Scientist: A methionine, the last of several along one helix, marks this site on the nascent polypeptide-associated complex protein of Picrophilus torridus.

The target is: MNPREIRRMMAQMGIKSTEMSDVKQVIFKGKDKDYIIDNASVTMIEAQGQKTFQVLGNLREVKKEVEQYSEDDIKLVMEQAKVTREKAIEALKAANGEPAQAILNLTS

The starting binder is: SDYFVVYMNGERIFIPVSEYDDPVDLILKILAAHLAFVAEILGMTYEEMAEPFARQYWTEDDRELLRKLLRLLREILRERREARRRR

Here is the predicted structure of the unmutated complex.
Amino acid sequence: MNPREIRRMMAQMGIKSTEMSDVKQVIFKGKDKDYIIDNASVTMIEAQGQKTFQVLGNLREVKKEVEQYSEDDIKLVMEQAKVTREKAIEALKAANGEPAQAILNLTS
Amino acid sequence: SDYFVVYMNGERIFIPVSEYDDPVDLILKILAAHLAFVAEILGMTYEEMAEPFARQYWTEDDRELLRKLLRLLREILRERREARRRR
């Protein structure tokens, strides 16, 4: 059996594929981590009026809350600048891990 | 290692390339994953997904391919139903 036979079966089932040649990277945003597909080949598959996507590539996972900063520093920025945890981490990153500077940047 | 990822509306099925010695089996697994998502959205059984297909004339090779596909589709739908009960 070969790919031509599978393509014929797909057509008989009303399944259509479209290459998305301009997409080179795909990021699946998760709750606790992101799934990143590098060197992506993306195909859109349509069946029964519904769209699904096939992504082939090199999978890597990136945890969203990188423990580069102490919990105490994150909490301090959150409390003093009245921001969410995510905003506090962003500010610490921009301030090279210095919580006083992060607080100043968020409150000035 | 390389993966095929089948995606719909925030749901993903990861299919590792290295699990399949026969590339036809890999392609069938990928197709079954697409159809599982479609069946779930439409509230259709695997037999209902195949109904228009089953009305056409088929060679014996076509029938063998369809049997493999429907087995894989049935397995994926069962696994997804079980995973949802555990959530």

How do they meet?

Colleague: The binder's first strand pairs with the target strand running from Phe53 to Gly57, while its helices cover target Met9, Met10, Met13 and the region around Gln50. All structures and outcomes here are computed, with no experimental confirmation. Each mutant carries binder replacements made on the best design so far, the reference.

Scientist: Is F4V, R12L and V38I a favourable combination for binding?

Colleague: It is predicted to be very unfavourable. In the reference, Phe4 touches target Gln54 and Leu56, Arg12 meets target Phe28 and Tyr35, and Val38 sits by target Gln48. The mutant cannot be placed reliably, so the cause is unclear.

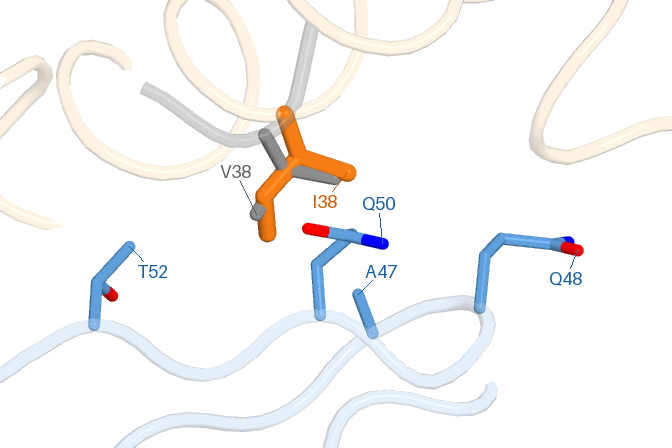
V38I near target Ala47, Gln48, Gln50 and Thr52, with the old side chain gray, the new orange and the target blue. Here and below, any dashes link polar atoms that lie close in one sampled model; only those that persist from model to model count as bonds in the text.

Scientist: Would I regret ordering D2N, Y7F and M8N?

Colleague: Probably; predicted binding is far worse, with no dependable pose. On the pairing strand, Tyr7 normally lies against target Phe28 and Phe53, and Met8 against target Gln50 and Thr52. Disturbing that strand may be the cost.

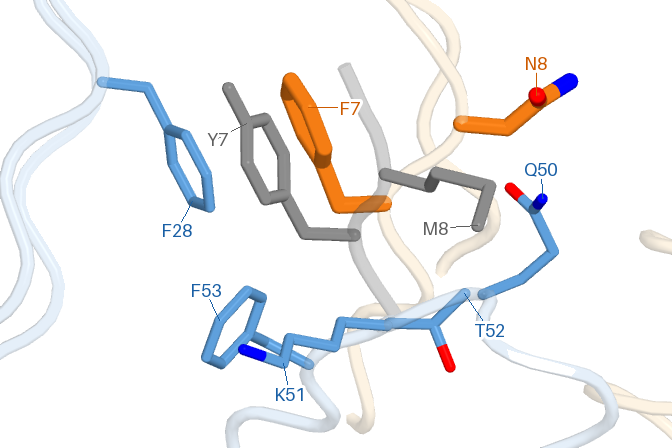
Y7F and M8N beside target Phe28, Gln50, Thr52 and Phe53.

Scientist: Suppose S1G, D2E, I27Q and D62E are present. Is the binder poorer?

Colleague: No, it is predicted to be far better, and becomes the reference. The longer Glu2 rests on target Leu56 and Gly57, which Asp2 only grazes, and binder His34 gains a hydrogen bond to target Gln54. Gln27 still meets target Ile6, and Glu62 keeps the salt bridge to target Arg8. Extra reach may help, but no replacement is isolated.

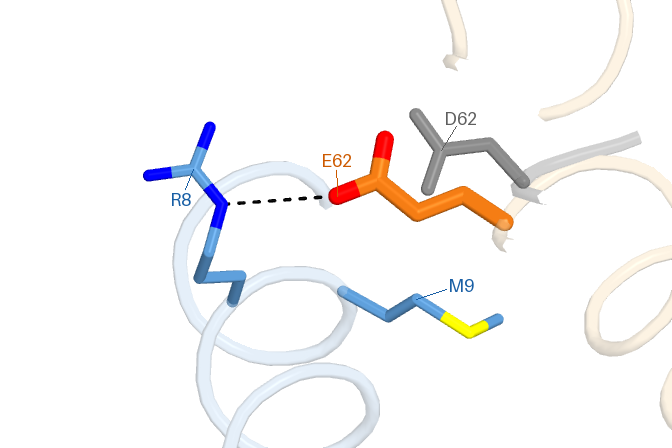
D62E beside target Arg8 and Met9.

Scientist: Is the V24F, I30N, V38N mutant worth synthesizing for tighter binding?

Colleague: No, it is expected to bind far worse, and has no reliable placement. All three sit on the first helix, where Val24 meets target Ile6 and Val38 meets target Gln50. Added bulk and polarity may spoil that face.

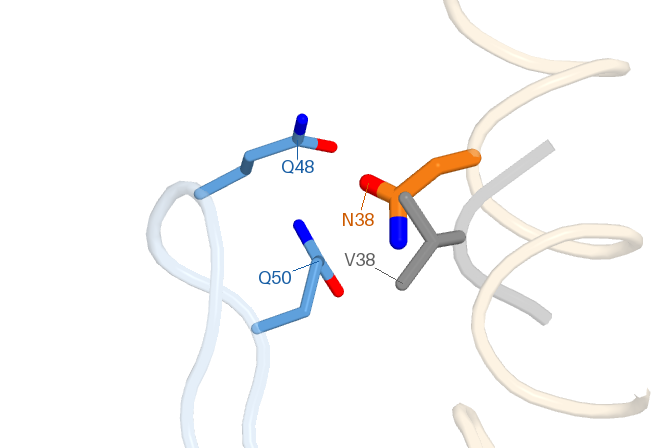
V38N near target Gln48 and Gln50, with the old binder laid onto the new pose.

Scientist: Are R12A, F53L and Q56I favourable together?

Colleague: Slightly, by prediction, so this is the new reference. Ala12 gives up contact with target Phe28, while binder Leu53 still covers target Met13. In a loop, Ile56 settles against target Gln12, which Gln56 hardly reaches, perhaps offsetting the loss.

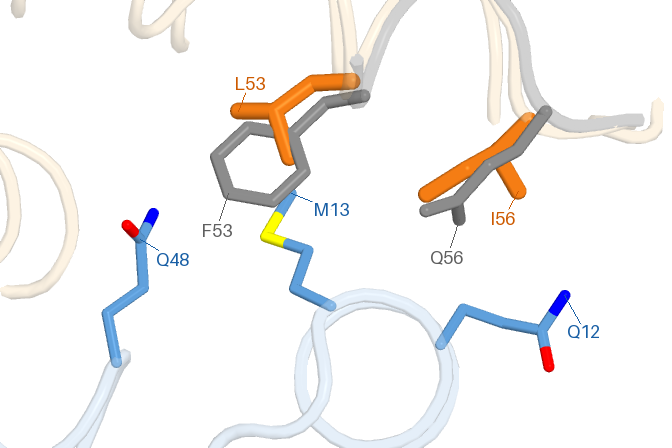
F53L and Q56I near target Gln12, Met13 and Gln48.

Scientist: Would I regret E2R, V24T, F37L and V38I?

Colleague: Not really; modelled binding is about unchanged, and the reference stays. Arg2 loses the backbone hydrogen bond to target Asn58, while Thr24 gains a bond to the backbone of target Met1 and Ile38 reaches target Thr52. These may cancel out.

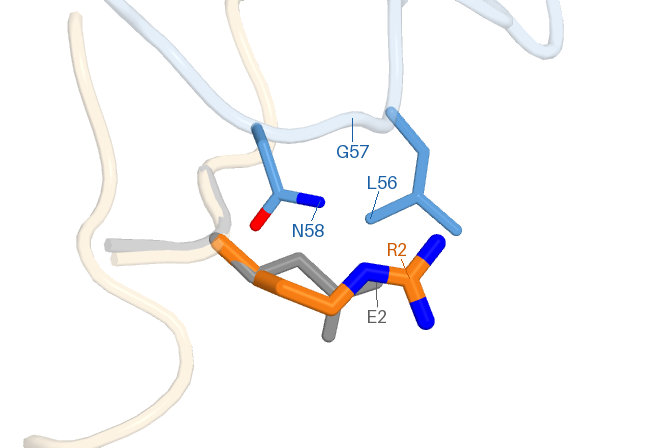
E2R beside target Leu56, Gly57 and Asn58.

Scientist: With Q27L, L31W and V38S, does the binder become poorer?

Colleague: Yes, far poorer in the prediction. On the first helix, Leu31 rests on target Met10, whereas Trp31 spreads from target Ile6 to Ile15. Meanwhile binder His34 loses its hold on target Phe53 and Gln54. The large ring may shift the helix, though the other replacements could contribute.

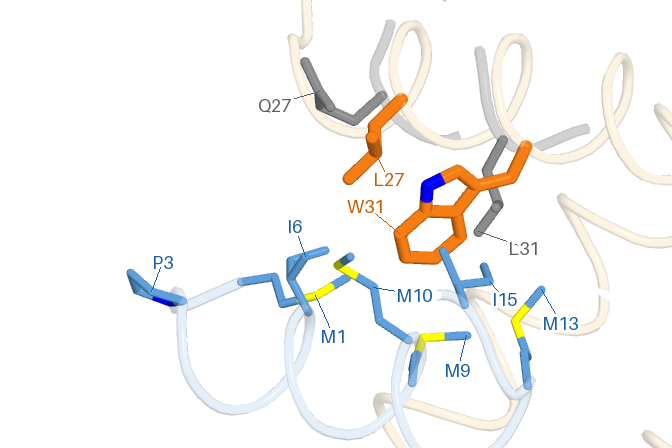
L31W and Q27L against target Ile6, Met9, Met10, Met13 and Ile15.

Scientist: Is a mutant with G1M, E2I, V17I and L42A worth making?

Colleague: No, predicted binding is worse. Ile2 lacks the contacts Glu2 makes with target Leu56 and Asn58, and Ala42 seems too short to reach target Gln48 and Gln50 as leucine does. Either loss could matter.

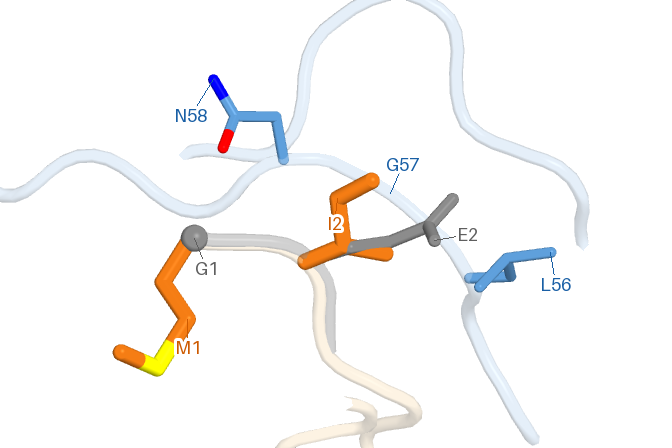
E2I and G1M beside target Leu56, Gly57 and Asn58.

Scientist: Favourable or unfavourable: M8K, H34T and L69F?

Colleague: Strongly unfavourable, as computed. His34 reaches from the first helix to hydrogen-bond with target Thr52 and Gln54. The shorter Thr34 keeps only the latter bond and loses target Phe53. New bonds from Lys8 to target Gln50 and Lys51 apparently cannot compensate.

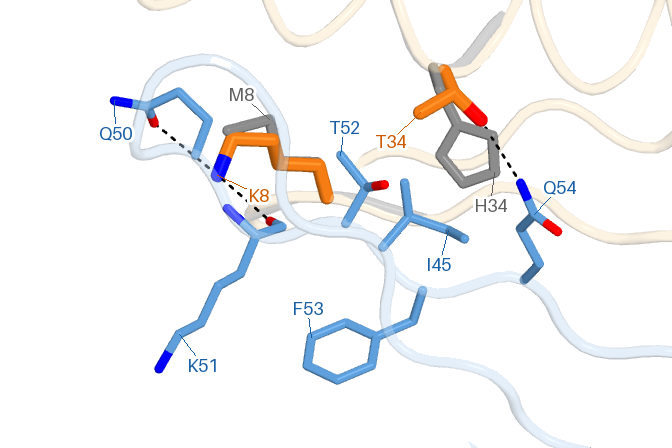
H34T and M8K near target Ile45 and Gln50 through Gln54.

Scientist: Would ordering G1Y, L31F, W58F and T59Y be cause for regret?

Colleague: Probably; expected binding falls steeply, and the pose is uncertain. In the reference, Leu31 and Trp58 together cover target Met9, Met10, Gln12 and Met13. An aromatic ring at binder position 31 may again fit badly.

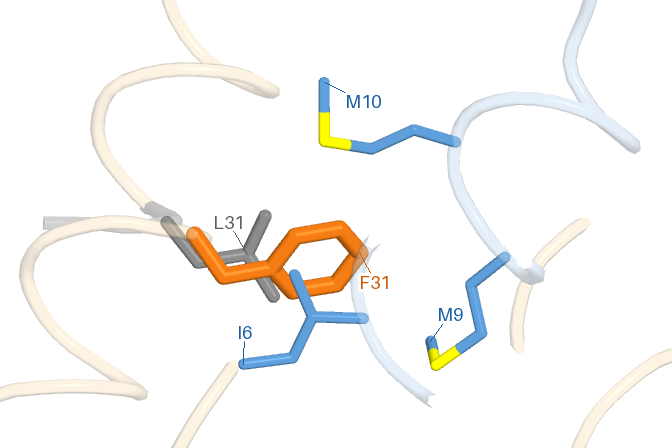
L31F near target Ile6, Met9 and Met10, with the old binder laid onto the new pose.

Scientist: Suppose I introduce F4V, I41A and W58E. Is binding poorer?

Colleague: No, it is predicted to be about as good, and the reference stands. Val4 still touches target Leu56, and Ala41 target Gln50. Loop position 58 trades packing against target Met9, Gln12 and Met13 for a salt bridge to target Arg8, which may compensate here.

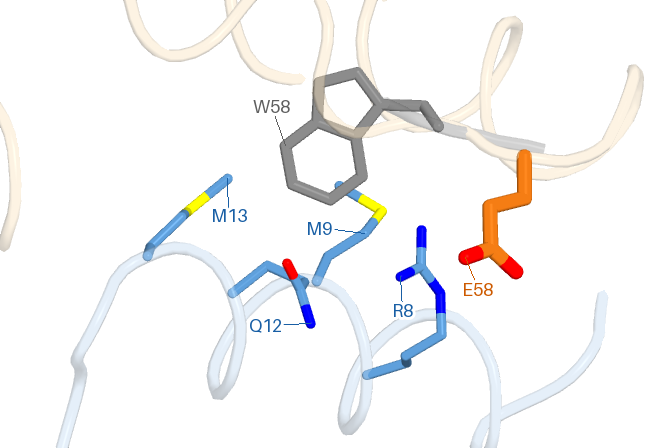
W58E among target Arg8, Met9, Gln12 and Met13.

Scientist: For tighter binding, do F14L, V24T and L42K merit synthesis?

Colleague: Probably not; computed binding looks unchanged. On the second strand, Leu14 keeps target Leu59 but loses target Tyr35. Lys42 preserves the packing on target Gln48 and Gln50, plausibly through its long carbon chain, and adds a hydrogen bond to the former's backbone.

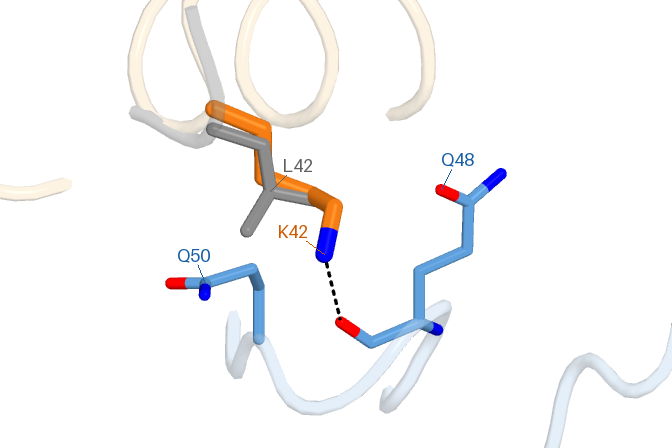
L42K beside target Gln48 and Gln50.

Scientist: Do E2I, V24D and Q27V favour binding?

Colleague: No, the prediction is unfavourable. Ile2 only skims target Leu56, Gly57 and Asn58, all of which Glu2 engages, while Asp24 meets target Met1 and Val27 keeps target Ile6. Both Ile2 mutants fare worse, which casts suspicion on it without isolating it.

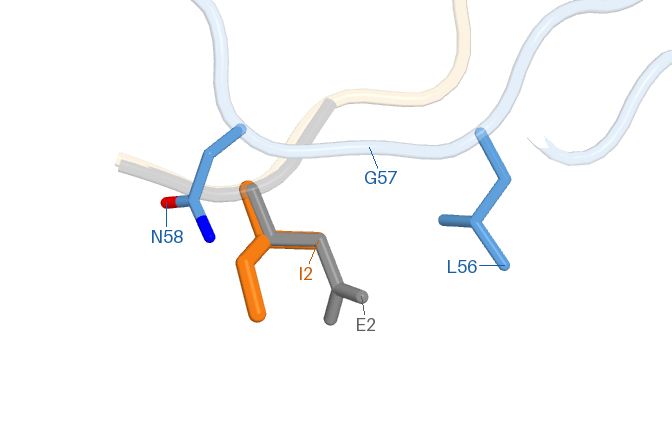
E2I beside target Leu56, Gly57 and Asn58.

Scientist: Would I regret Y3F, V5Y, F14Y and E62D?

Colleague: Probably; modelled binding gets worse. Phe3 and Tyr5 keep their backbone pairing, but Tyr5 contacts target Ile37 and Leu59 instead of Phe28, and Tyr14 leaves target Tyr35 and Leu59. A ring at binder position 5 may crowd its neighbours. Asp62 retains the salt bridge.

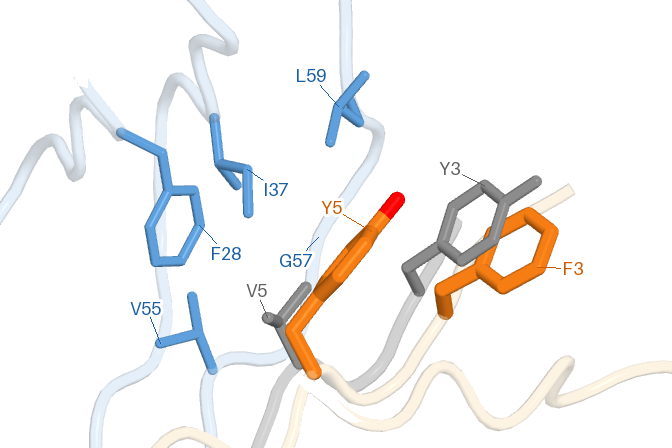
V5Y and Y3F near target Phe28, Ile37, Val55, Gly57 and Leu59.

Scientist: If E2K, V5I, L31I and V38T are present, is the binder poorer?

Colleague: Yes, far poorer by prediction. The original residues touch target Leu56, Phe28, Met10 and Gln50 respectively, so several parts of the interface change at once. Without a trustworthy pose, contacts cannot explain the drop.

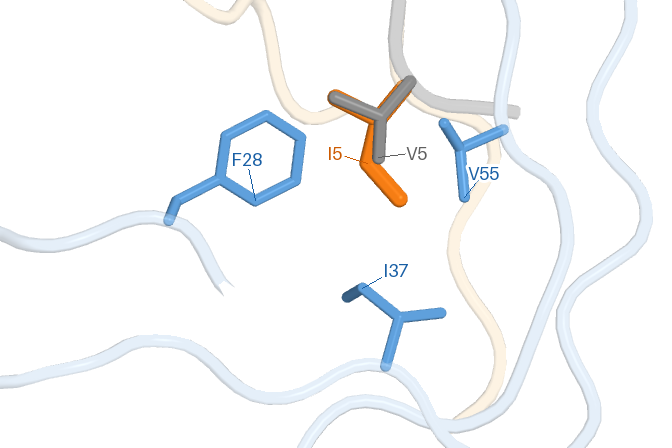
V5I beside target Phe28, Ile37 and Val55.

Scientist: Is the F4V, M8G, P23E, P52K mutant worth synthesizing?

Colleague: Likely so, for a slight predicted gain, and it becomes the reference. Val4 and Gly8 give up most of their packing on the target strand. However, Glu23 now touches target Pro3 and Lys52 hydrogen-bonds to target Gln48, where neither proline makes steady contact. Removing prolines may also suit those helices.

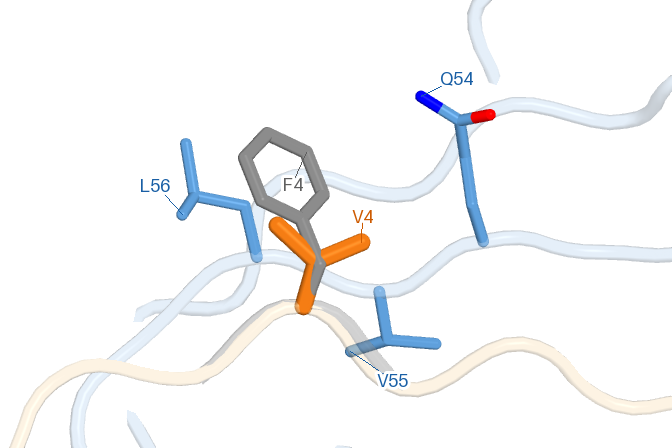
F4V beside target Gln54, Val55 and Leu56.

Scientist: Are G1M, V24D and I56R favourable or unfavourable?

Colleague: Neither; the prediction is neutral. Binder Met1 keeps the backbone bond to target Leu59. Asp24 and Arg56 add hydrogen bonds to the target backbone at Asn2 and Gln12, but binder Asp61 nears the like-charged target Glu5, possibly cancelling any benefit.

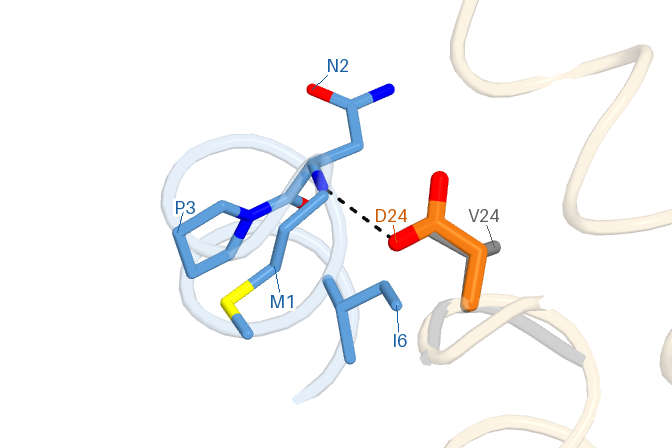
V24D near target Met1, Asn2, Pro3 and Ile6.

Scientist: Would I regret ordering V38I, W58E and R80L?

Colleague: Probably; predicted binding is worse. Ile38 loses target Gln50, and Glu58 again swaps methionine packing for target Arg8. Binder position 80 has no steady contact either way. Since W58E also appears in a neutral mutant, any cost seems to depend on context.

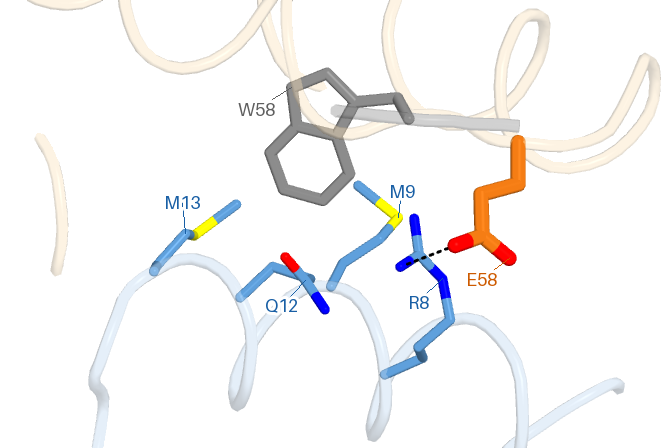
W58E near target Arg8, Met9, Gln12 and Met13.

Scientist: Suppose it carries G1H, I56N, Y57L and L66F. Is it poorer?

Colleague: Yes, slightly, as modelled. His1 keeps the bond to target Leu59, and Phe66 stays on target Met9. Asn56 withdraws from target Gln12 and Met13, and Leu57 loses a backbone hydrogen bond to that glutamine, so a looser loop may be responsible.

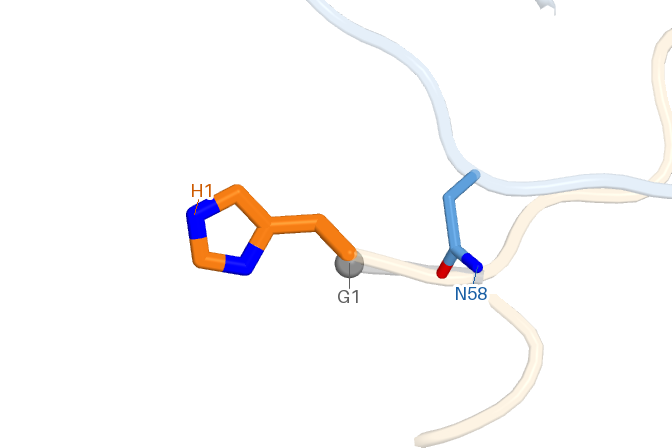
G1H beside target Asn58.

Scientist: Which design ranks highest overall?

Colleague: The one combining S1G, D2E, F4V, M8G, R12A, P23E, I27Q, P52K, F53L, Q56I and D62E. It has a confidently modelled interface and is predicted to bind far better than the start.

Its sequence is: GEYVVVYGNGEAIFIPVSEYDDEVDLQLKILAAHLAFVAEILGMTYEEMAEKLARIYWTEDERELLRKLLRLLREILRERREARRRR

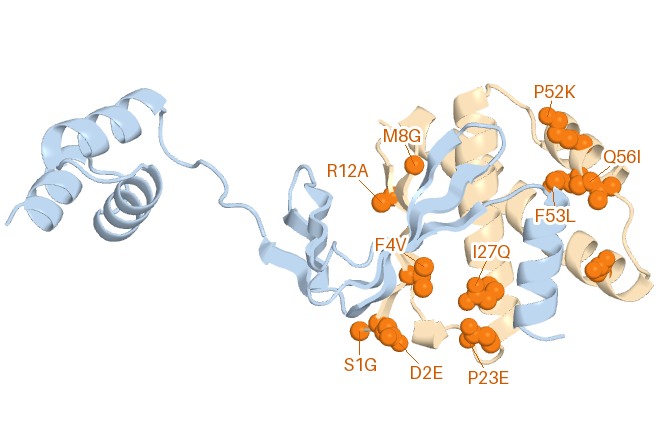
The final complex, with the target pale blue, the binder pale orange and side chains that differ from the start as orange spheres.

Scientist: What does this target want from a binder?

Colleague: The replacements come in groups, so single preferences are inferences. The predictions favour a strand whose backbone at binder positions 1, 3, 5 and 7 pairs with target Leu59, Gly57, Val55 and Phe53, with glutamate at 2 and a compact valine at 5. On the first helix, they favour Leu31 against the target methionines, His34 bonding to target Thr52 and Gln54, and Val38 plus a long side chain at 42 beside target Gln50. Further along, they favour hydrophobic Leu53, Ile56 and Trp58 around target Met13, and an acidic residue at 62 facing target Arg8.

The binder choices to avoid, seen only in mutants predicted to bind worse, include aromatic rings at 5 or 31, isoleucine at 2, threonine at 34 and small polar residues at 38.